A phenylalanine, set on a helix between small residues and a methionine, marks the binding site on nucleoside 2-deoxyribosyltransferase from Enterococcaceae. Lysines follow along the same helix, and a nearby loop displays an isoleucine and an arginine. A 75-residue minibinder meets this surface with four strands and a loop. All structures here are models, and every outcome is a prediction drawn from them, not a measurement.

Target sequence: MNEVGNITVYVGGGMLTAGEQFMREKEKKAISKLGLTPYAPQDDKEINDKQNQTEHTNNGLAERIFDKDTKAMIAADVLVFEISNNNIGTTAEVGQWAMIHRMAKLIDDETINELAKKPIFFHTTDIRDTDIPESGWRRSHSYNQYLIGSVLECNPKGIQSWDEIEQELINLRTKQ

Starting binder: SLIEMMEEIGFYLEEDEQIEEYYRAYIFSNGEIQLFIQVLEKGNEKKARLYVYDDDVDDEEALERVEEVLEEFAS

Each mutation is made in the binder, and each mutant is built on and compared with the running best, which at first is the starting design.

Q: Glu15 and Glu17, on the first strand, both touch the target's Ala18. Glu17 also hydrogen-bonds to that residue's backbone and rests against the target's Thr17. What comes of changing glutamate 15 to asparagine and glutamate 17 to leucine?

A: Computed binding stays about level, and neither mutation is kept. Asn15 still touches the target's Ala18, while Leu17 retains only Thr17. Elsewhere, the binder's Gln34 leaves the target's Phe22, and its Tyr51 gains a hydrogen bond to the backbone of the target's Thr125. Gains and losses may roughly cancel.

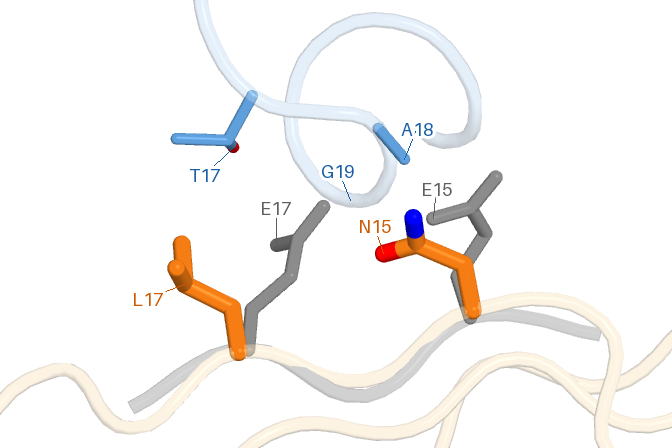
Glutamate 17 to leucine and glutamate 15 to asparagine beside the target's Thr17, Ala18 and Gly19, with old side chains gray, new ones orange and target residues blue. Each close-up shows one of several predicted models, with close polar atoms joined by dashes; the description keeps to bonds found in a majority of the models.

Q: Leu35, on the third strand, only grazes the target's Phe22. What does leucine 35 to tyrosine do?

A: The mutant ranks far worse and is dropped. The model cannot place it on the target with confidence. Side chains alternate faces along a strand, so Leu35 probably points into the binder, where a larger ring could disturb the fold.

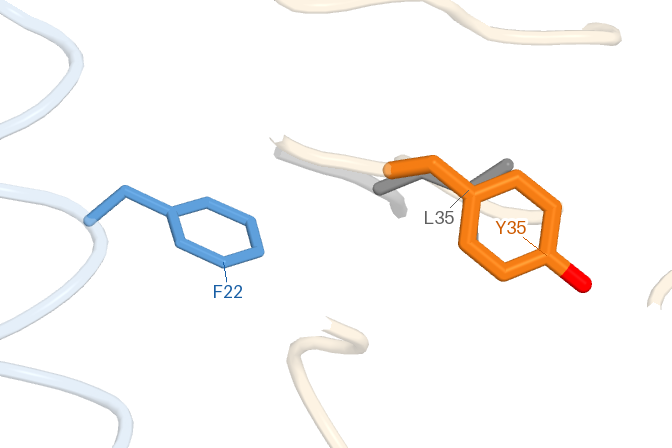
Leucine 35 to tyrosine, with the target's Phe22.

Q: Gln38, on the third strand, hydrogen-bonds to the backbone of the target's Thr125 and lies against its Ile127. Ile19 on the first strand and Ala48 on the fourth just brush the target's Asn86 and Ile127, respectively. How do isoleucine 19 to phenylalanine, glutamine 38 to tryptophan and alanine 48 to lysine fare together?

A: Predicted binding is much weaker, so the starting design stays. No reliable pose emerges. All three side chains grow, making crowding plausible, but the blame cannot be assigned to any one.

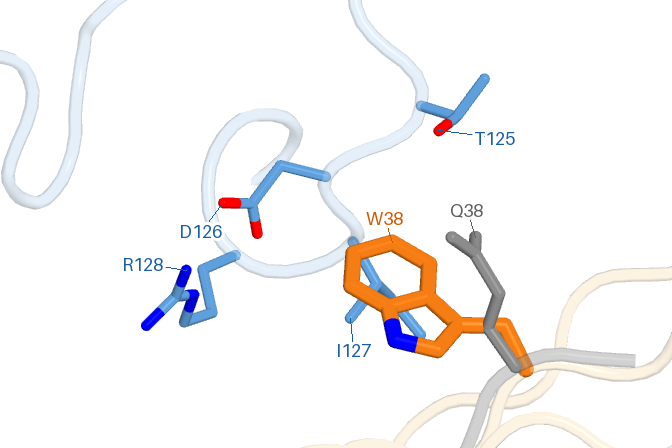
Glutamine 38 to tryptophan, overlaid on the earlier design's pose, with the target's Thr125, Asp126, Ile127 and Arg128.

Q: Lys47, on the fourth strand, touches the target's Ile127 and forms a salt bridge with its Asp131. Does lysine 47 to arginine make a difference?

A: The ranking hardly moves, and lysine remains. Arg47 trades those partners for packing and a hydrogen bond with the target's Thr130, while the binder's Tyr53 reaches the target's Lys29. Either long, positive side chain seems acceptable beside this loop.

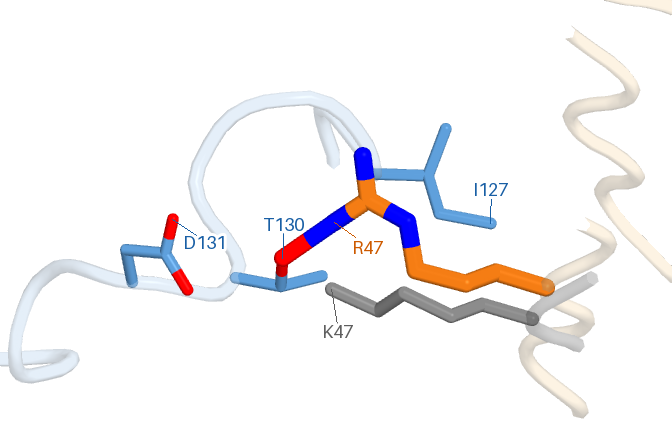
Lysine 47 to arginine near the target's Ile127, Thr130 and Asp131.

Q: Glu17 contacts the target's Thr17 and Ala18, hydrogen-bonding to the alanine's backbone. What happens with glutamate 17 to leucine alone?

A: Computed binding goes down, and the mutant is set aside. Leucine still touches the target's Thr17, but its side chain cannot hydrogen-bond. The binder's Lys47 also slips off the target's Ile127. These losses probably matter, though modestly enough that pairing Leu17 with Asn15 came out level.

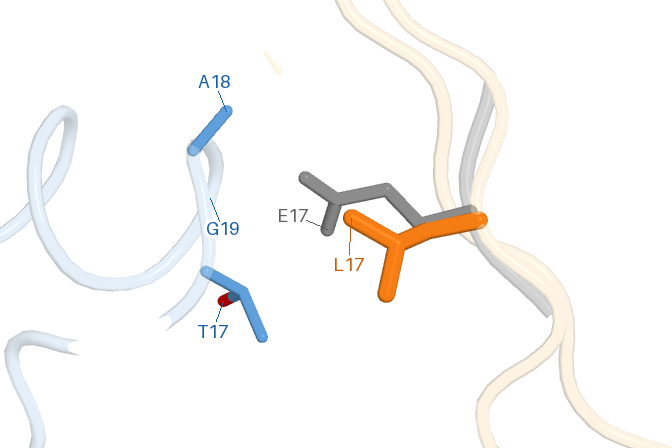
Glutamate 17 to leucine against the target's Thr17, Ala18 and Gly19.

Q: Tyr51, on the fourth strand, lies against the target's Met23 and Thr125, spanning helix and loop. What follows from tyrosine 51 to methionine?

A: This mutant is predicted to bind far worse and is discarded. Met51 touches the same residues, so the contacts alone do not explain the drop. A flat, rigid ring may fill this space better than a flexible chain.

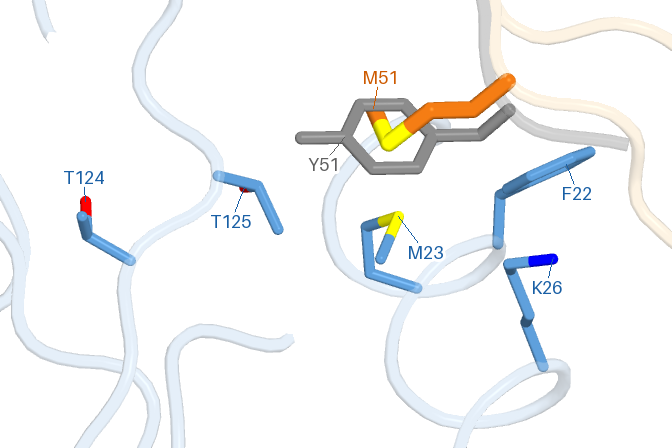
Tyrosine 51 to methionine among the target's Phe22, Met23, Lys26, Thr124 and Thr125.

Q: Phe36, on the third strand, covers the target's Gly19, Phe22 and Met23. What is the effect of phenylalanine 36 to asparagine?

A: Predicted binding is weaker, and phenylalanine stays. Of those partners, Asn36 reaches only Phe22. The binder's Ile27 loses the target's Ala18, and its Gln38 lets go of the target's loop, although new hydrogen bonds form elsewhere. Glycine leaves room for a ring to lie close to the helix, and a small polar group probably covers that greasy patch poorly.

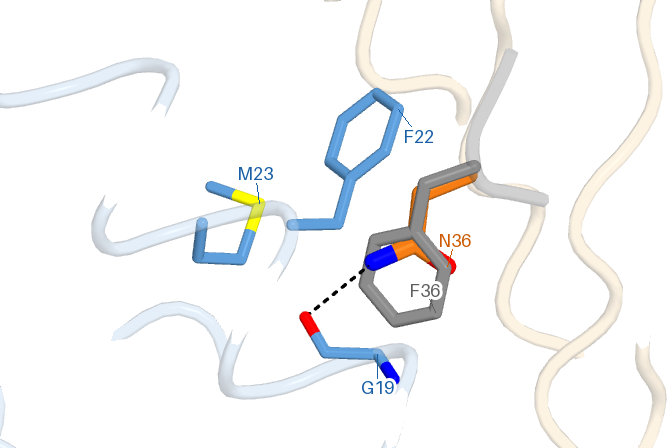
Phenylalanine 36 to asparagine facing the target's Gly19, Phe22 and Met23.

Q: Glu17 meets the target's Thr17 and Ala18, third-strand Leu40 leans on the target's Ile127 and Arg128, and Asp55 in the loop pairs with the target's Lys26. Where do glutamate 17 to leucine, leucine 40 to alanine and aspartate 55 to proline lead?

A: Computed binding falls sharply, leaving the running best unchanged. The mutant has no dependable pose. It removes hydrogen-bonding ability, nonpolar bulk and a salt-bridging charge in separate places, and proline restricts the backbone, so several effects may add up.

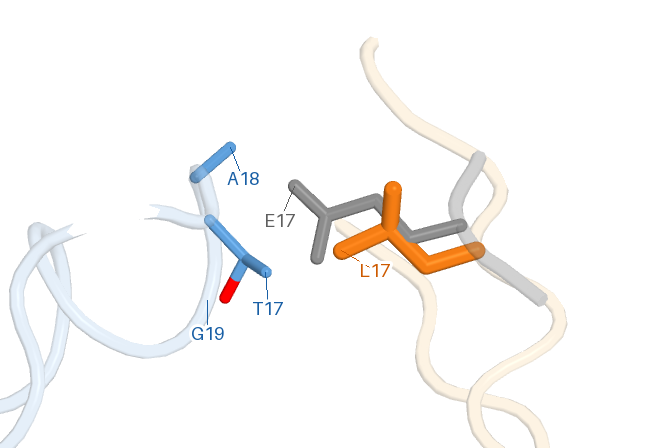
Glutamate 17 to leucine, shown with the target's Thr17, Ala18 and Gly19.

Q: Along the third strand, Gln34 touches the target's Phe22, Gln38 engages its Thr125 backbone and Ile127, and Leu40 meets its Ile127 and Arg128. What about glutamine 34 to tyrosine, glutamine 38 to valine and leucine 40 to isoleucine?

A: The combination ranks worse and is not kept. Ile40 preserves leucine's contacts, but Tyr34 scarcely reaches the target's Phe22, and Val38 touches Ile127 without any hydrogen bond. The binder's Glu17 also loses its backbone bond, and its Asp55 comes near the target's like-charged Glu166. Lost polar contacts and repulsion could both contribute.

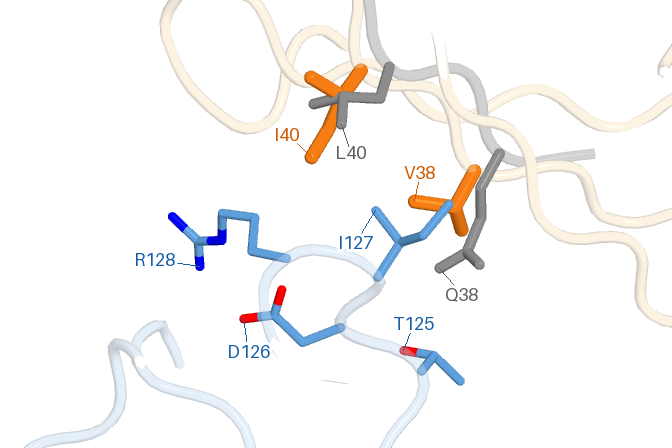
Leucine 40 to isoleucine and glutamine 38 to valine beside the target's Thr125, Asp126, Ile127 and Arg128.

Q: Ala25, on the second strand, has no steady contact with the target, while Arg49, on the fourth, rests on the target's Ile127. How does a mutant with alanine 25 to glutamate and arginine 49 to lysine compare?

A: It is expected to be a stronger binder and becomes the running best, carrying both mutations forward. Glu25 comes just within reach of the target's Thr17 and Gly19, and Lys49 keeps the Ile127 contact. The binder's Tyr53 adds the target's Lys29, but it did so in unimproved mutants too. These small shifts do not clearly explain the gain or show which mutation supplies it.

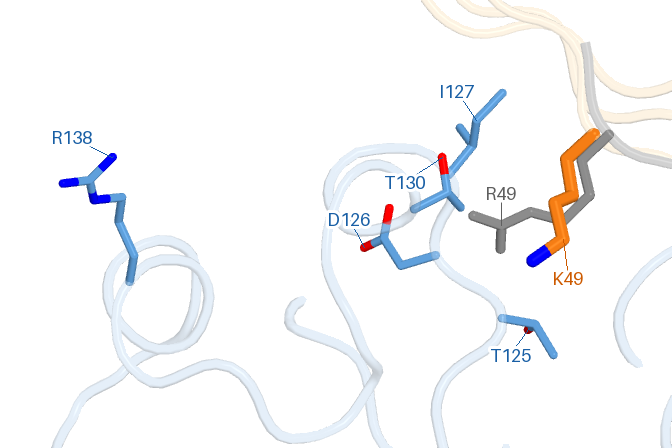
Arginine 49 to lysine with the target's Thr125, Asp126, Ile127, Thr130 and Arg138.

Q: Glu17 now touches just the target's Thr17, Leu35 skims its Phe22, and Asp55 makes a salt bridge with its Lys26. What results from glutamate 17 to leucine, leucine 35 to glutamate and aspartate 55 to tryptophan?

A: The mutant is expected to be a much weaker binder and is dropped. Leu17 and Glu35 make much the same contacts as before. Trp55 gives up the salt bridge to lie against the target's Lys29, and the binder's Asp56 stops packing against the target's Lys33. Losing an acid beside these lysines may hurt, as may placing a charge at the probably buried position 35.

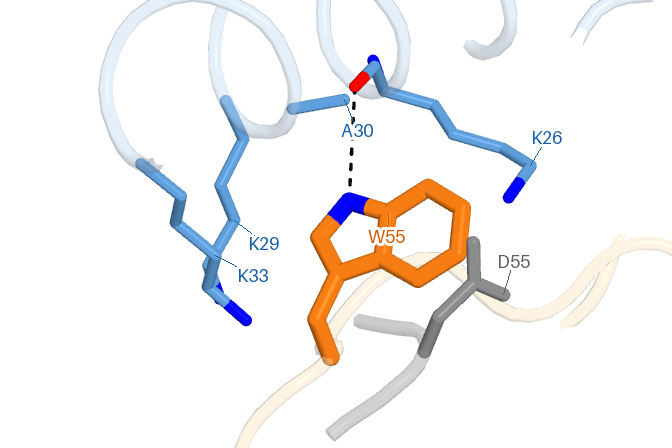
Aspartate 55 to tryptophan alongside the target's Lys26, Lys29, Ala30 and Lys33.

Q: Tyr53, in the binder's loop, lies against the target's Phe22, Glu25, Lys26 and Lys29. What does tyrosine 53 to leucine bring?

A: Computed binding goes up, and Leu53 joins the running best. It keeps all of tyrosine's partners. The binder's Tyr51 now reaches the target's Lys26 and its Lys47 hydrogen-bonds to the backbone of the target's Ile127, though its Asp54 leaves the target's Lys29. The smaller leucine may fit more snugly among the phenylalanine ring and the carbon stems of the charged residues, letting the strands settle closer.

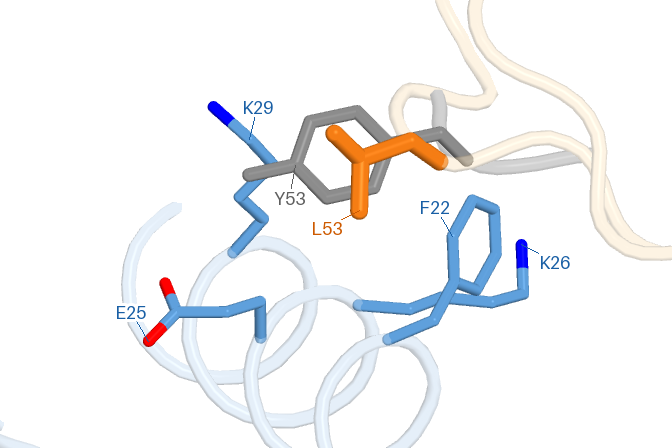
Tyrosine 53 to leucine amid the target's Phe22, Glu25, Lys26 and Lys29.

Q: Ile27, on the second strand, contacts the target's Ala18 and Phe22. Gln38 and Lys47 both touch the target's Ile127 and hydrogen-bond to the backbone of that loop. What happens with isoleucine 27 to arginine, glutamine 38 to leucine and lysine 47 to phenylalanine?

A: Predicted binding is far weaker, and none of these is retained. The model finds no trustworthy placement. A charge introduced at a nonpolar patch and the removal of hydrogen-bonding groups beside the loop are both plausible causes.

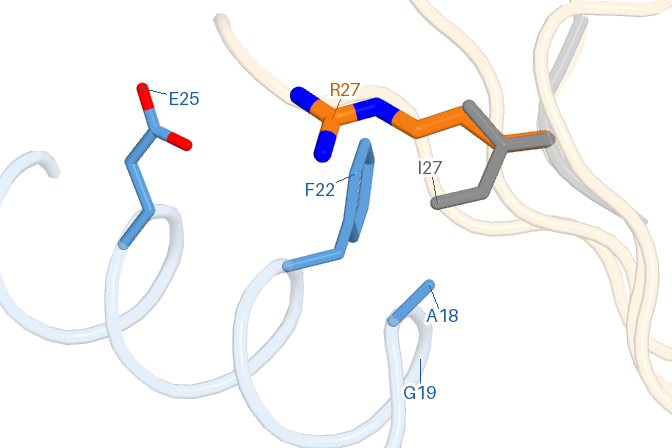
Isoleucine 27 to arginine near the target's Ala18, Gly19, Phe22 and Glu25.

Q: Leu35 is barely in contact with the target's Phe22, while Gln38 bonds to its Thr125 backbone and touches its Ile127. How do leucine 35 to tyrosine and glutamine 38 to phenylalanine perform as a pair?

A: They rank far worse, so the running best stands. Tyr35 remains marginal to the interface. Phe38 touches the target's Thr125 but loses the hydrogen bond and the Ile127 contact, and the binder's Lys47 loses its backbone bond too. New hydrogen bonds from the binder's Glu25 to the target's Thr17 and Gly19 do not compensate. Tyr35 alone was already very damaging, so the cost of Phe38 is uncertain.

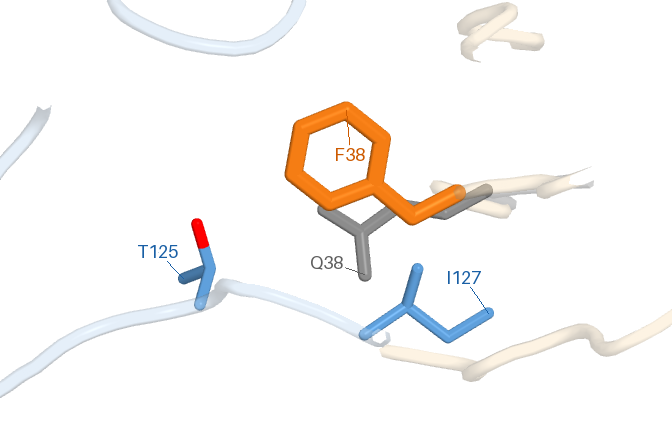
Glutamine 38 to phenylalanine beside the target's Thr125 and Ile127.

Q: Gln34 now only brushes the target's Phe22, Lys47 touches and hydrogen-bonds to its Ile127, and Tyr51 contacts its Met23, Lys26 and Thr125. What comes of glutamine 34 to aspartate, lysine 47 to arginine and tyrosine 51 to phenylalanine?

A: This mutant is predicted to bind better, and all three mutations are kept. Asp34 stays peripheral, Arg47 touches Ile127 without the hydrogen bond, and Phe51 holds tyrosine's contacts. The binder's Gln38 and Lys49 now hydrogen-bond to the backbone of the target's Ile127 and Thr125, respectively, which may account for the gain. No single mutation can be credited, but position 51 appears able to spare its hydroxyl when the ring remains.

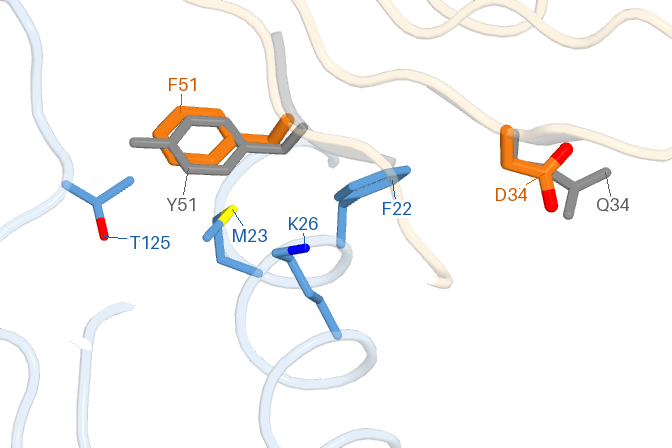
Tyrosine 51 to phenylalanine and glutamine 34 to aspartate, with the target's Phe22, Met23, Lys26 and Thr125.

That mutant is the best design overall, ranking far better than the start with a confidently modelled interface. It carries Glu25, Asp34, Arg47, Lys49, Phe51 and Leu53.

Final binder: SLIEMMEEIGFYLEEDEQIEEYYREYIFSNGEIDLFIQVLEKGNEKRAKLFVLDDDVDDEEALERVEEVLEEFAS

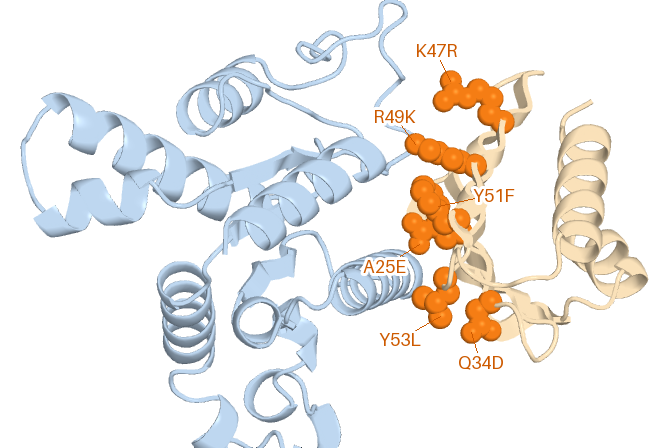
The whole final complex, with the target pale blue, the binder pale orange and side chains that differ from the start as orange spheres.

Against the target's helix around Phe22 and Met23, the predictions favor nonpolar cover from the binder's Ile27, Phe36, an aromatic ring at 51 and Leu53. Single mutations give the clearest evidence: leucine improves on tyrosine at 53, while asparagine at 36 and especially methionine at 51 weaken predicted binding.

At the target's Thr125 to Arg128 loop, the favored design combines packing with polar contacts. The binder's Tyr23, Leu40 and Arg47 surround the target's Ile127, its Gln38 and Lys49 hydrogen-bond to the loop's backbone, and its Glu20 pairs with the target's Arg128. At the other end, the binder's Asp54, Asp55 and Asp56 complement the target's Lys26 and Lys33, while near the target's Thr17 it presents glutamates at 17 and 25.

The predictions argue for leaving the binder's Leu35 alone, despite its slight contact with the target, and against leucine at 17. Nonpolar replacements for Gln38 and the loss of Asp55 also look worth avoiding, although these appeared only alongside other mutations.